# Tuning a nanobody against a bacterial MoaD/ThiS family protein

The starting design is a nanobody, a single antibody domain with three binding loops called CDR1, CDR2 and CDR3. Its target is a bacterial protein of the MoaD/ThiS family, and at the outset the model cannot place the nanobody on it with any confidence. All structures and binding effects described here are computed, and none has been measured.

Target sequence: MVEIEVLIFGAAAMNTKADRVTVAVGVRATVRDVLVALREQHPGLRFALPNPDTGRLAVNQAFARGDHEVKAGDEVALITLLGGG

Starting nanobody: EVQLVESGGGLVQAGGSLRLFCAASGFTEGFILDAWLRQAPGKRREWVALIYGPNVLHYADSVKDRFTISRDNAKNTVSLQMNSLKPEDTAIYFCARRGRGGEALWGQGTQVTVSS

Folding the sequences together gives this model.
Amino acid sequence: MVEIEVLIFGAAAMNTKADRVTVAVGVRATVRDVLVALREQHPGLRFALPNPDTGRLAVNQAFARGDHEVKAGDEVALITLLGGG
Amino acid sequence: EVQLVESGGGLVQAGGSLRLFCAASGFTEGFILDAWLRQAPGKRREWVALIYGPNVLHYADSVKDRFTISRDNAKNTVSLQMNSLKPEDTAIYFCARRGRGGEALWGQGTQVTVSS
């Protein structure tokens, strides 16, 4: 199992003290695997990520397709815009 | 200390265009996301557009293809080009910056009013 740190931007950053989460995924996990893991391991994100196919991950500051392999050390970000105040 | 200052707001007729600017005083490091949000009277603040890193752009569906966010790193500014404006775009527009550690800065807002 590999731990991937995911930066969280948008609605999940409201009222949170941490703007990143960690997910455990298998070796050679893809972007879609990370999106599935985010929803499973951090249920508080489900309002912003109602299913894995609606999510967008940026890997190393570029949007990545669902089949893109995520490696240890990648900067991974879930892009959801800030909600209302 | 660091502040974000919005400018470029004003009154415009429907179908018109405006360009908003957001300037940051005294800092450029540690922030990786720039965004525009807006708040219409009596409504909650909603997101409009963001830019993360050099090429990750995301827009609210209501403004997609009409608004363009851009960043000028040399001038430490972020702008929002607003075309084909509609009365429902009337709001106070805010810029925001976020860092990797959750830092967030907000501007004071600039009024955009679109008359029919």
């Amino acid at each position: 199992m590999v731990e991937i740190e995911v930066l969280i931007f948008g609605a999940a950053a409201m009222n949170t003290k941490a703007d990143r989460v960690t997910v455990a995924v298998g070796v050679r996990a893809t972007v879609r695997d990370v999106l599935v893991a985010l929803r499973e391991q951090h249920p508080g994100l489900r309002f912003a990520l109602p299913n894995p196919d609606t999510g967008r991950l940026a890997v190393n500051q570029a949007f990545a397709r669902g089949d893109h392999e995520v490696k240890a050390g990648d900067e991974v970000a879930l892009i959801t815009l800030l909600g209302g105040g | 200390e660091v502040q974000l200052v919005e400018s470029g707001g004003g009154l415009v007729q429907a179908g018109g265009s405006l360009r908003l600017f957001c300037a940051a005083s005294g800092f450029t490091e540690g922030f990786i996301l720039d965004a525009w949000l807006r708040q219409a009277p009596g409504k909650r603040r909603e997101w409009v557009a963001l830019i993360y890193g050099p090429n990750v752009l995301h827009y609210a569906d209501s403004v997609k293809d009409r608004f363009t966010i851009s960043r000028d790193n040399a001038k430490n500014t972020v702008s929002l080009q607003m075309n084909s404006l509609k009365p429902e775009d009337t709001a106070i527009y805010f810029c925001a910056r976020r860092g990797r550690g959750g830092e967030a800065l907000w501007g004071q807002g600039t009024q955009v009013t679109v008359s029919s």

Residues are numbered sequentially along each chain, not by an antibody numbering scheme. Every swap is made in the nanobody, and each variant is built on the best design so far and compared with it.

## Isoleucine in place of Ala96

What does a bulkier hydrophobic side chain do at the base of CDR3? Predicted binding stays about the same. Neither version has a reliable pose, so there are no contacts to compare, and Ala96 stays.

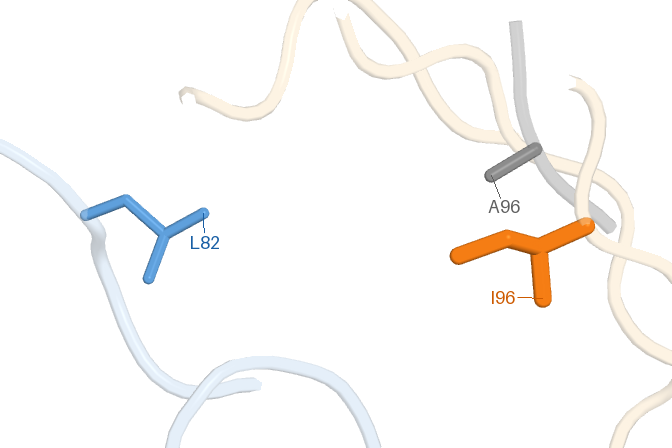
Isoleucine in place of Ala96 near target Leu82, with the old side chain gray, the new one orange and the target's residues blue. Dashes in these pictures mark polar contacts in a single prediction; the description keeps to bonds found in a majority of the models.

## Lysine in place of Tyr52

Can a flexible, positively charged side chain stand in for an aromatic ring in CDR2? This swap is predicted to weaken binding and is dropped. The ring may offer a useful surface, but with both placements uncertain, that is only a guess.

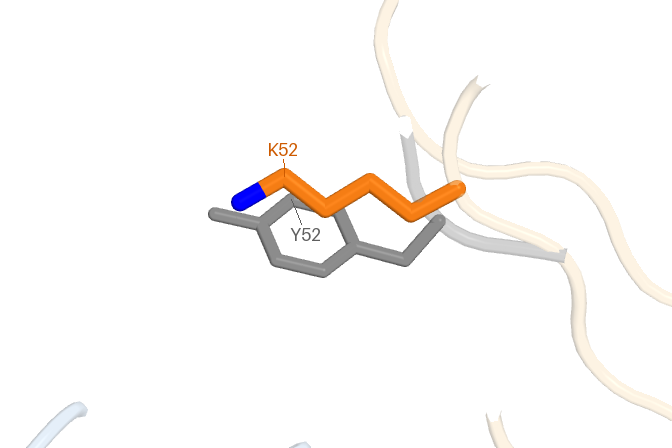
Lysine in place of Tyr52, with the old binder laid onto the new pose and no target residue close enough to draw.

## Asparagine in place of Tyr52

How does a short, neutral, polar residue fare there? It too makes a poorer predicted binder, still without a dependable pose. Since asparagine is uncharged, losing the ring is a likelier common cause than lysine's charge. Tyr52 remains.

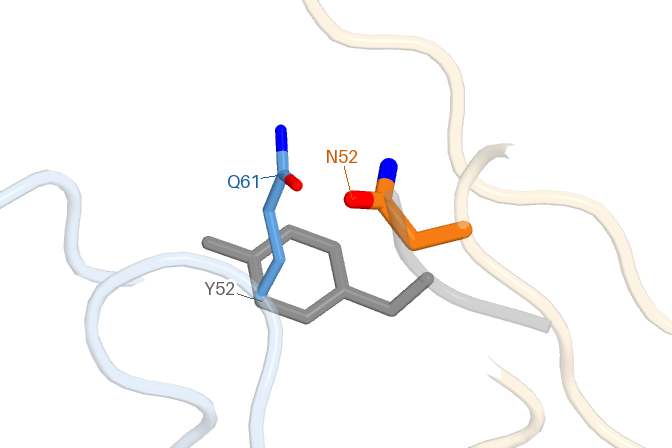
Asparagine in place of Tyr52 near target Gln61, with the old binder laid onto the new pose.

## Glycine in place of Arg98

What happens when CDR3 loses a long, charged side chain altogether? Expected binding hardly moves, and Arg98 is retained. Neither design settles on the target, so this says little about what the arginine could do in a defined interface.

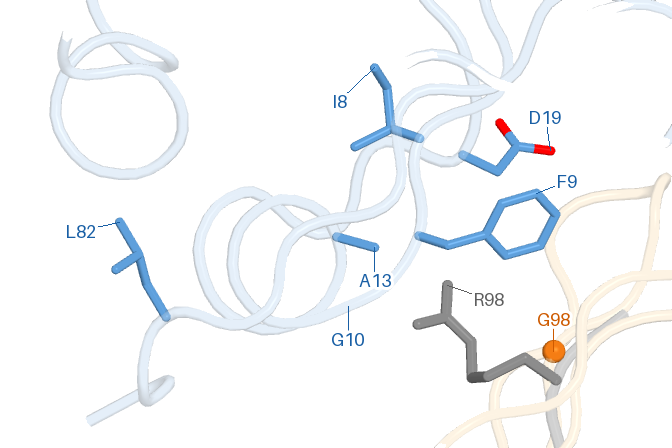
Glycine in place of Arg98, shown with target Ile8, Phe9, Gly10 and Asp19.

## Threonine in place of Tyr52, methionine in place of Val56 and phenylalanine in place of His58

What if CDR2 gives up its ring at 52 while positions 56 and 58 take larger hydrophobic residues? The variant is expected to be a weaker binder and is set aside. Its placement is again unresolved. The result fits the earlier swaps at 52, although any of the three could be responsible.

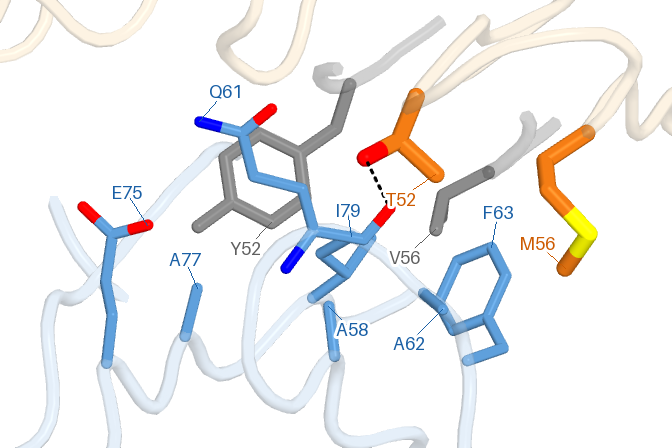
Threonine in place of Tyr52 and methionine in place of Val56, shown with target Gln61, Phe63 and Ile79.

## Tyrosine in place of Gly101

How does CDR3 respond to a large ring where it has no side chain? The swap is predicted to strengthen binding, and this variant becomes the best design so far. The nanobody now takes a defined position, with Tyr101 lying against Arg20 on a target strand. Aromatic rings pair well with arginine's long chain and flat charged tip, so this contact may help anchor the loop.

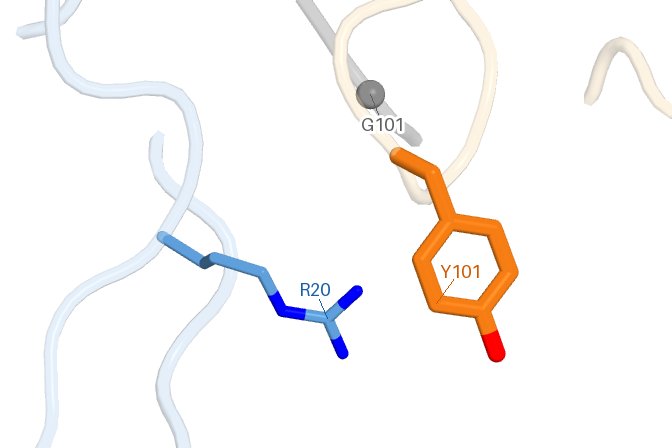
Tyrosine in place of Gly101, beside target Arg20.

## Arginine in place of Asn55

Does a longer reach from CDR2 make a difference? Predicted binding is essentially unchanged. Asn55 has no lasting contact with the target, and arginine only grazes target Gln61. The position appears to lie at the rim of the interface, and Asn55 is kept.

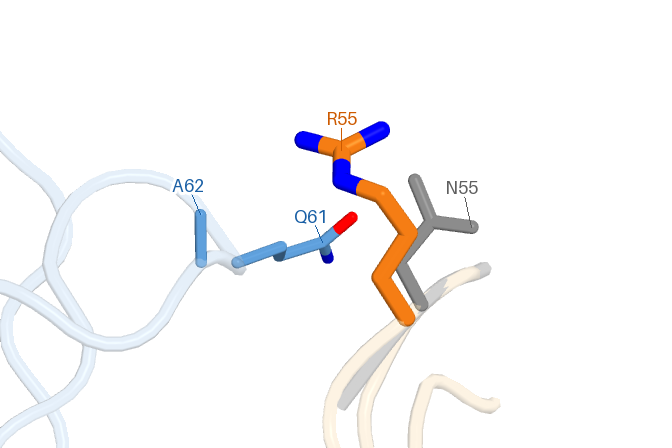
Arginine in place of Asn55, near target Gln61 and Ala62.

## Phenylalanine in place of Leu33, phenylalanine in place of Tyr52 and lysine in place of Gly99

What comes of one swap in each loop? The result is a better predicted binder, and all three swaps are carried forward.

In CDR1, Phe33 rests on target Phe9 as leucine did, now ring against ring. Phe52 keeps the tyrosine's contacts with target Phe9, Ala58, Gln61, Ala77 and Ile79, but without the hydroxyl it loses a hydrogen bond to target Glu75. Lys99, like the glycine before it, only brushes Phe9.

Other nanobody residues adjust. Framework Trp47 picks up target Ala11, and Arg98 trades its salt bridge with target Asp19 for hydrogen bonds to the backbone of Ile8 and Asp19. His58 leaves target Ile79, and Arg100 loses a backbone hydrogen bond to target Arg20. With so much changing together, this variant cannot credit any single swap.

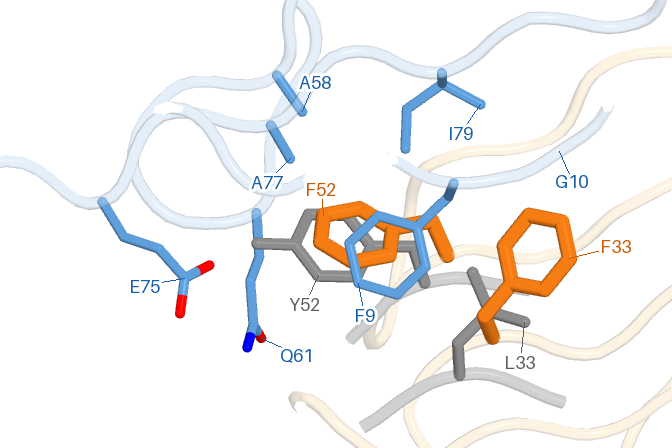
Phenylalanine in place of both Tyr52 and Leu33, shown with target Phe9, Gln61, Glu75 and Ile79.

## Serine in place of Ile32

Will a small polar residue serve at this CDR1 position? The variant is expected to be a far weaker binder, so Ile32 stays. Isoleucine presses against target Phe9, and with serine the whole nanobody loses its defined placement. Hydrophobic cover for that ring seems important to the arrangement.

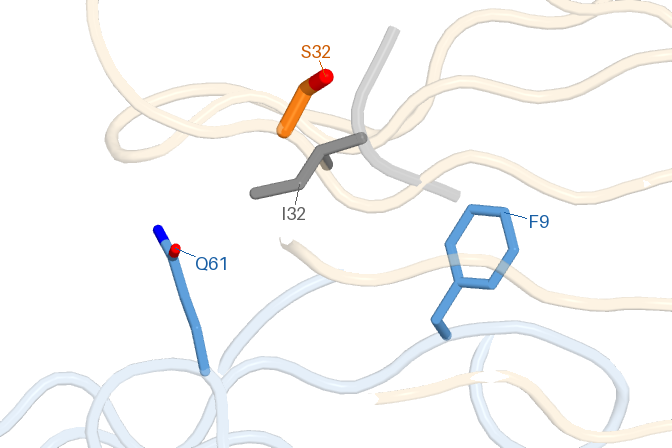
Serine in place of Ile32, shown with target Phe9 and Gln61.

## Leucine in place of Phe52

Is hydrophobic character enough at 52, without a ring? Leucine is predicted to weaken binding and is not adopted. It still touches target Phe9 and Ile79 but no longer reaches Ala58, Gln61 or Ala77. Nanobody Val56 gains a contact with Gln61, which apparently does not compensate. A broad, flat ring probably spans this mostly nonpolar patch best, which would also fit the lysine, asparagine and threonine variants.

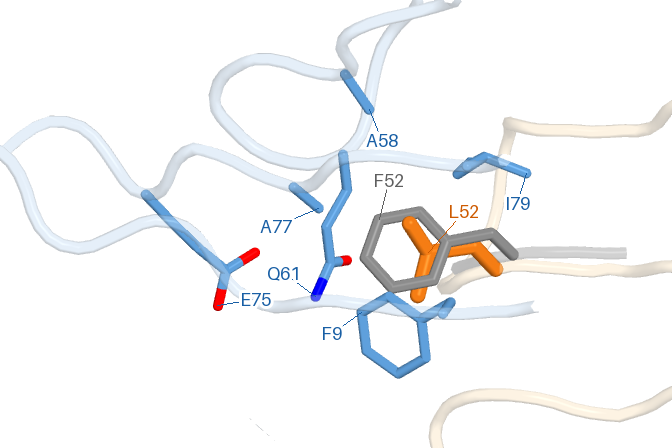
Leucine in place of Phe52, shown with target Phe9, Ala58, Gln61, Ala77 and Ile79.

## Isoleucine in place of Val56

How much can one extra carbon in CDR2 matter? Enough to give a better predicted binder, which takes over as the best design so far. Both residues sit against Ala62 and Phe63 in a target loop, and the only other change is that Tyr101 lets go of target Asp19. The contacts alone do not explain the gain, though isoleucine may fill the same space more snugly.

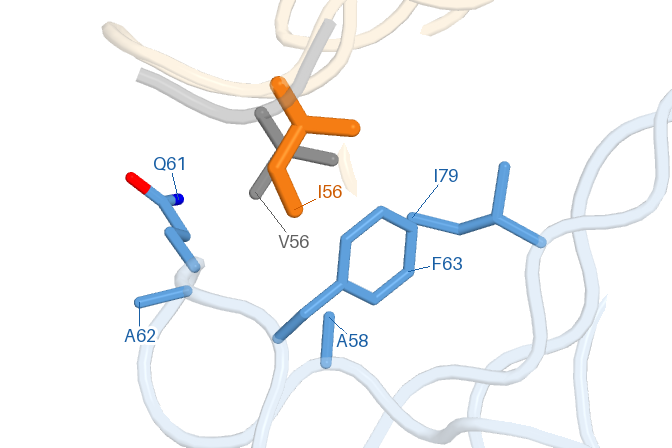
Isoleucine in place of Val56, beside target Ala62 and Phe63.

## Leucine in place of Phe52, glutamine in place of His58 and phenylalanine in place of Tyr101

What follows when three ring-bearing residues change at once? This combination is predicted to weaken binding severely and is discarded. Beforehand, Phe52 covers its patch and His58 touches target Leu81, while Tyr101 lies on target Glu5, Leu7 and Arg20 and hydrogen-bonds to Glu5. Afterward, no trustworthy pose remains. Leucine at 52 is unfavorable on its own, and removing the hydroxyl at 101 may add to the cost, but the shares cannot be separated.

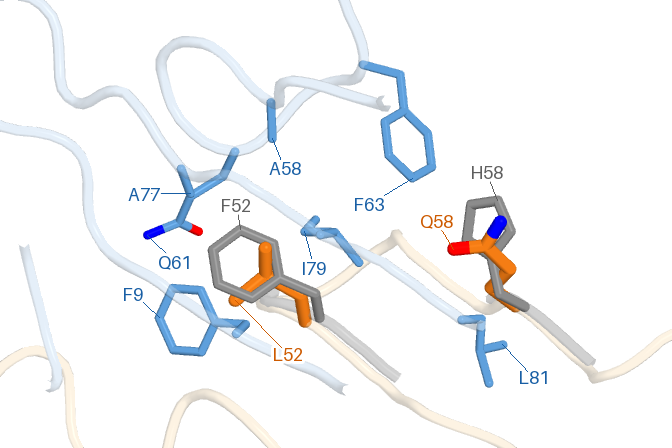
Leucine in place of Phe52 and glutamine in place of His58, shown with target Phe9, Phe63, Ile79 and Leu81.

## Tyrosine in place of Arg98

Would an aromatic residue suit this part of CDR3? The variant is a poorer predicted binder, and Arg98 stays. Arginine lies against target Phe9 and Asp19 and hydrogen-bonds to the backbone of Ile8 and Asp19. With tyrosine the nanobody sits differently, and the new residue meets target Gln61 and Phe63, bonding to the Gln61 backbone.

Arginine's reach and multiple hydrogen-bond donors probably help hold the established pose. The neutral glycine result comes from a design that had no such pose to lose.

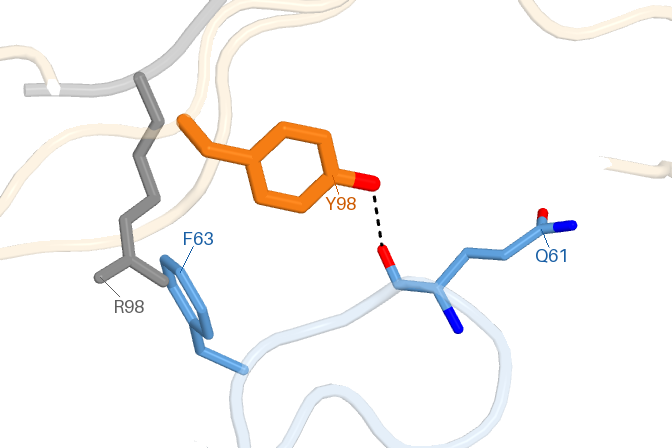
Tyrosine in place of Arg98 near target Gln61 and Phe63, with the old binder laid onto the new pose.

## Glutamate in place of Ile32

What about a longer, negatively charged side chain at 32? Expected binding falls sharply, and the swap is rejected. As with serine, the complex becomes uncertain once isoleucine no longer covers target Phe9. Two quite different polar residues give the same result, which suggests that the position needs a nonpolar surface.

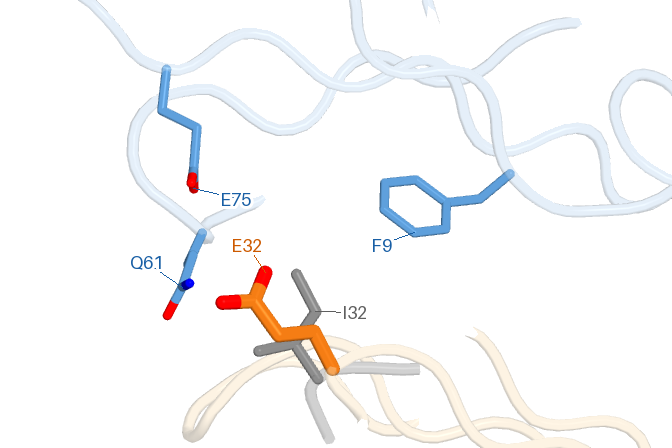
Glutamate in place of Ile32, shown with target Phe9, Gln61 and Glu75.

## Leucine in place of Phe33

What does restoring the original residue at 33 do? It is predicted to weaken binding, so Phe33 is kept. Leucine still contacts target Phe9, and nanobody Ile32 gains a contact with target Gln61, so no lost partner accounts for the drop. This variant does isolate one of the three earlier swaps, and it favors phenylalanine, perhaps because two rings fit together more closely.

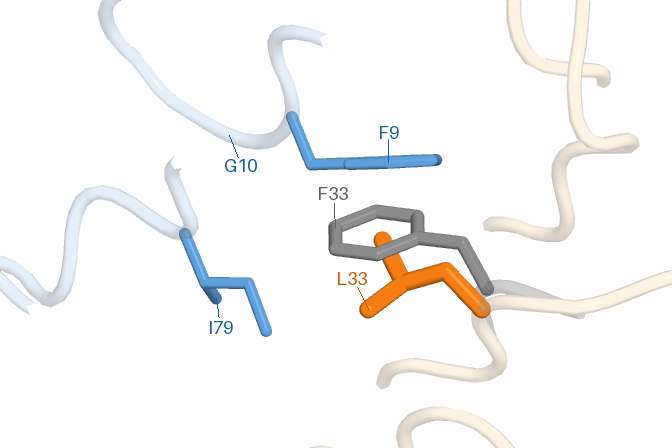
Leucine in place of Phe33, shown with target Phe9, Gly10 and Ile79.

## Threonine in place of Gly53

How does CDR2 take a small, branched side chain at 53? The variant is expected to be a much weaker binder, and Gly53 remains. Both residues only skim target Gln61, so the contacts offer no explanation. The loop may need a backbone shape or a tight clearance that glycine allows and threonine does not.

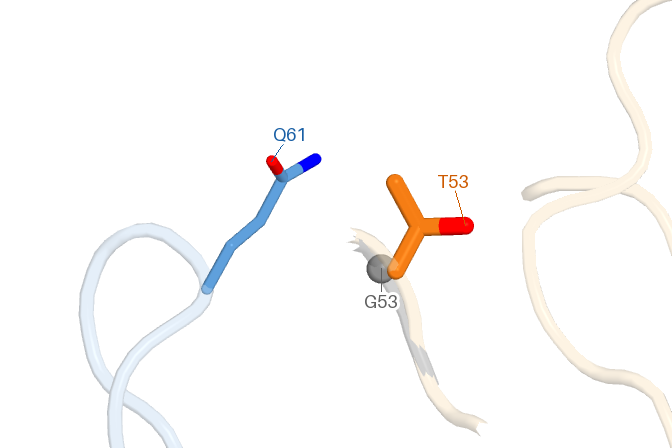
Threonine in place of Gly53, near target Gln61.

## Glutamate in place of His58

What does a negative charge do at this end of CDR2? It is predicted to strengthen binding, and the swap is kept. Histidine leans on target Leu81, whereas glutamate forms a salt bridge with target Arg56 and rests against Phe63. Pairing opposite charges probably outweighs the lost contact. The earlier phenylalanine and glutamine at 58 came with other swaps, so they offer no clean comparison.

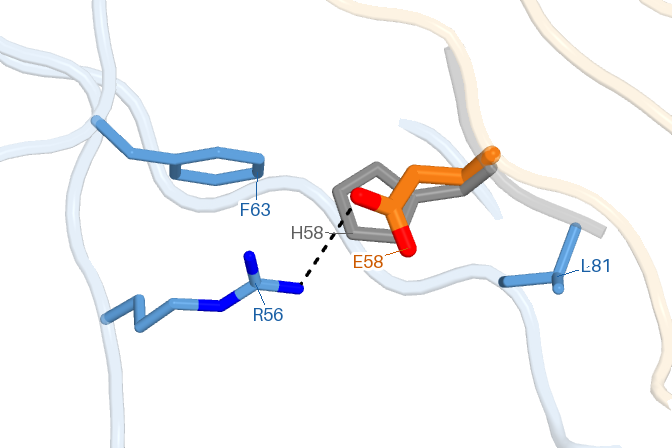
Glutamate in place of His58, shown with target Arg56, Phe63 and Leu81.

## What this target wants from a binder

The variant with Glu58 is the best overall. It is a far better predicted binder than the start and has a confidently modelled interface. It carries Phe33, Phe52, Ile56, Glu58, Lys99 and Tyr101.

Final nanobody: EVQLVESGGGLVQAGGSLRLFCAASGFTEGFIFDAWLRQAPGKRREWVALIFGPNILEYADSVKDRFTISRDNAKNTVSLQMNSLKPEDTAIYFCARRKRYGEALWGQGTQVTVSS

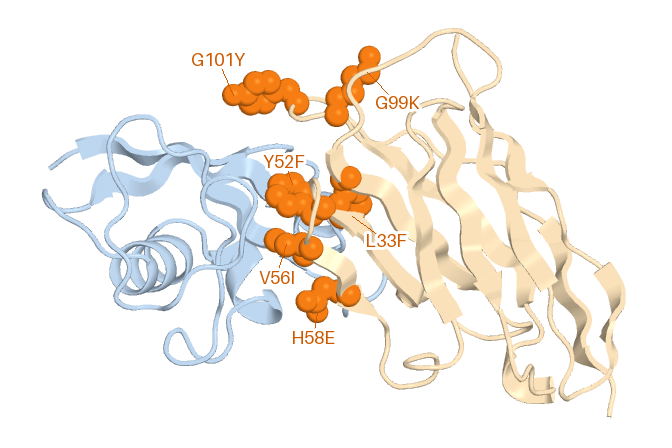
The final complex, with the target pale blue, the binder pale orange and the side chains that differ from the start as orange spheres.

The predictions favor a hydrophobic center built around target Phe9. That calls for a nonpolar residue such as isoleucine at nanobody position 32, phenylalanine at 33, and an aromatic ring at 52 that also covers target Ala58, Gln61, Ala77 and Ile79. Isoleucine is preferred to valine at 56, against target Ala62 and Phe63. Nanobody Trp47, Leu50 and Trp106 extend the nonpolar contact to target Met14 and Leu81, though no variant tests them.

Around that center, the predictions favor well-matched polar partners: Glu58 for target Arg56, Arg98 for the backbone of target Ile8 and Asp19, and Tyr101 for target Glu5, Leu7 and Arg20. Nanobody Arg100, also untested, forms a salt bridge with target Glu75.

They argue against polar residues at 32, leucine at 33, nonaromatic residues at 52, threonine in place of Gly53 and tyrosine in place of Arg98. The swaps tried at 55 and 96 make little predicted difference, and the contribution of Lys99 remains unknown.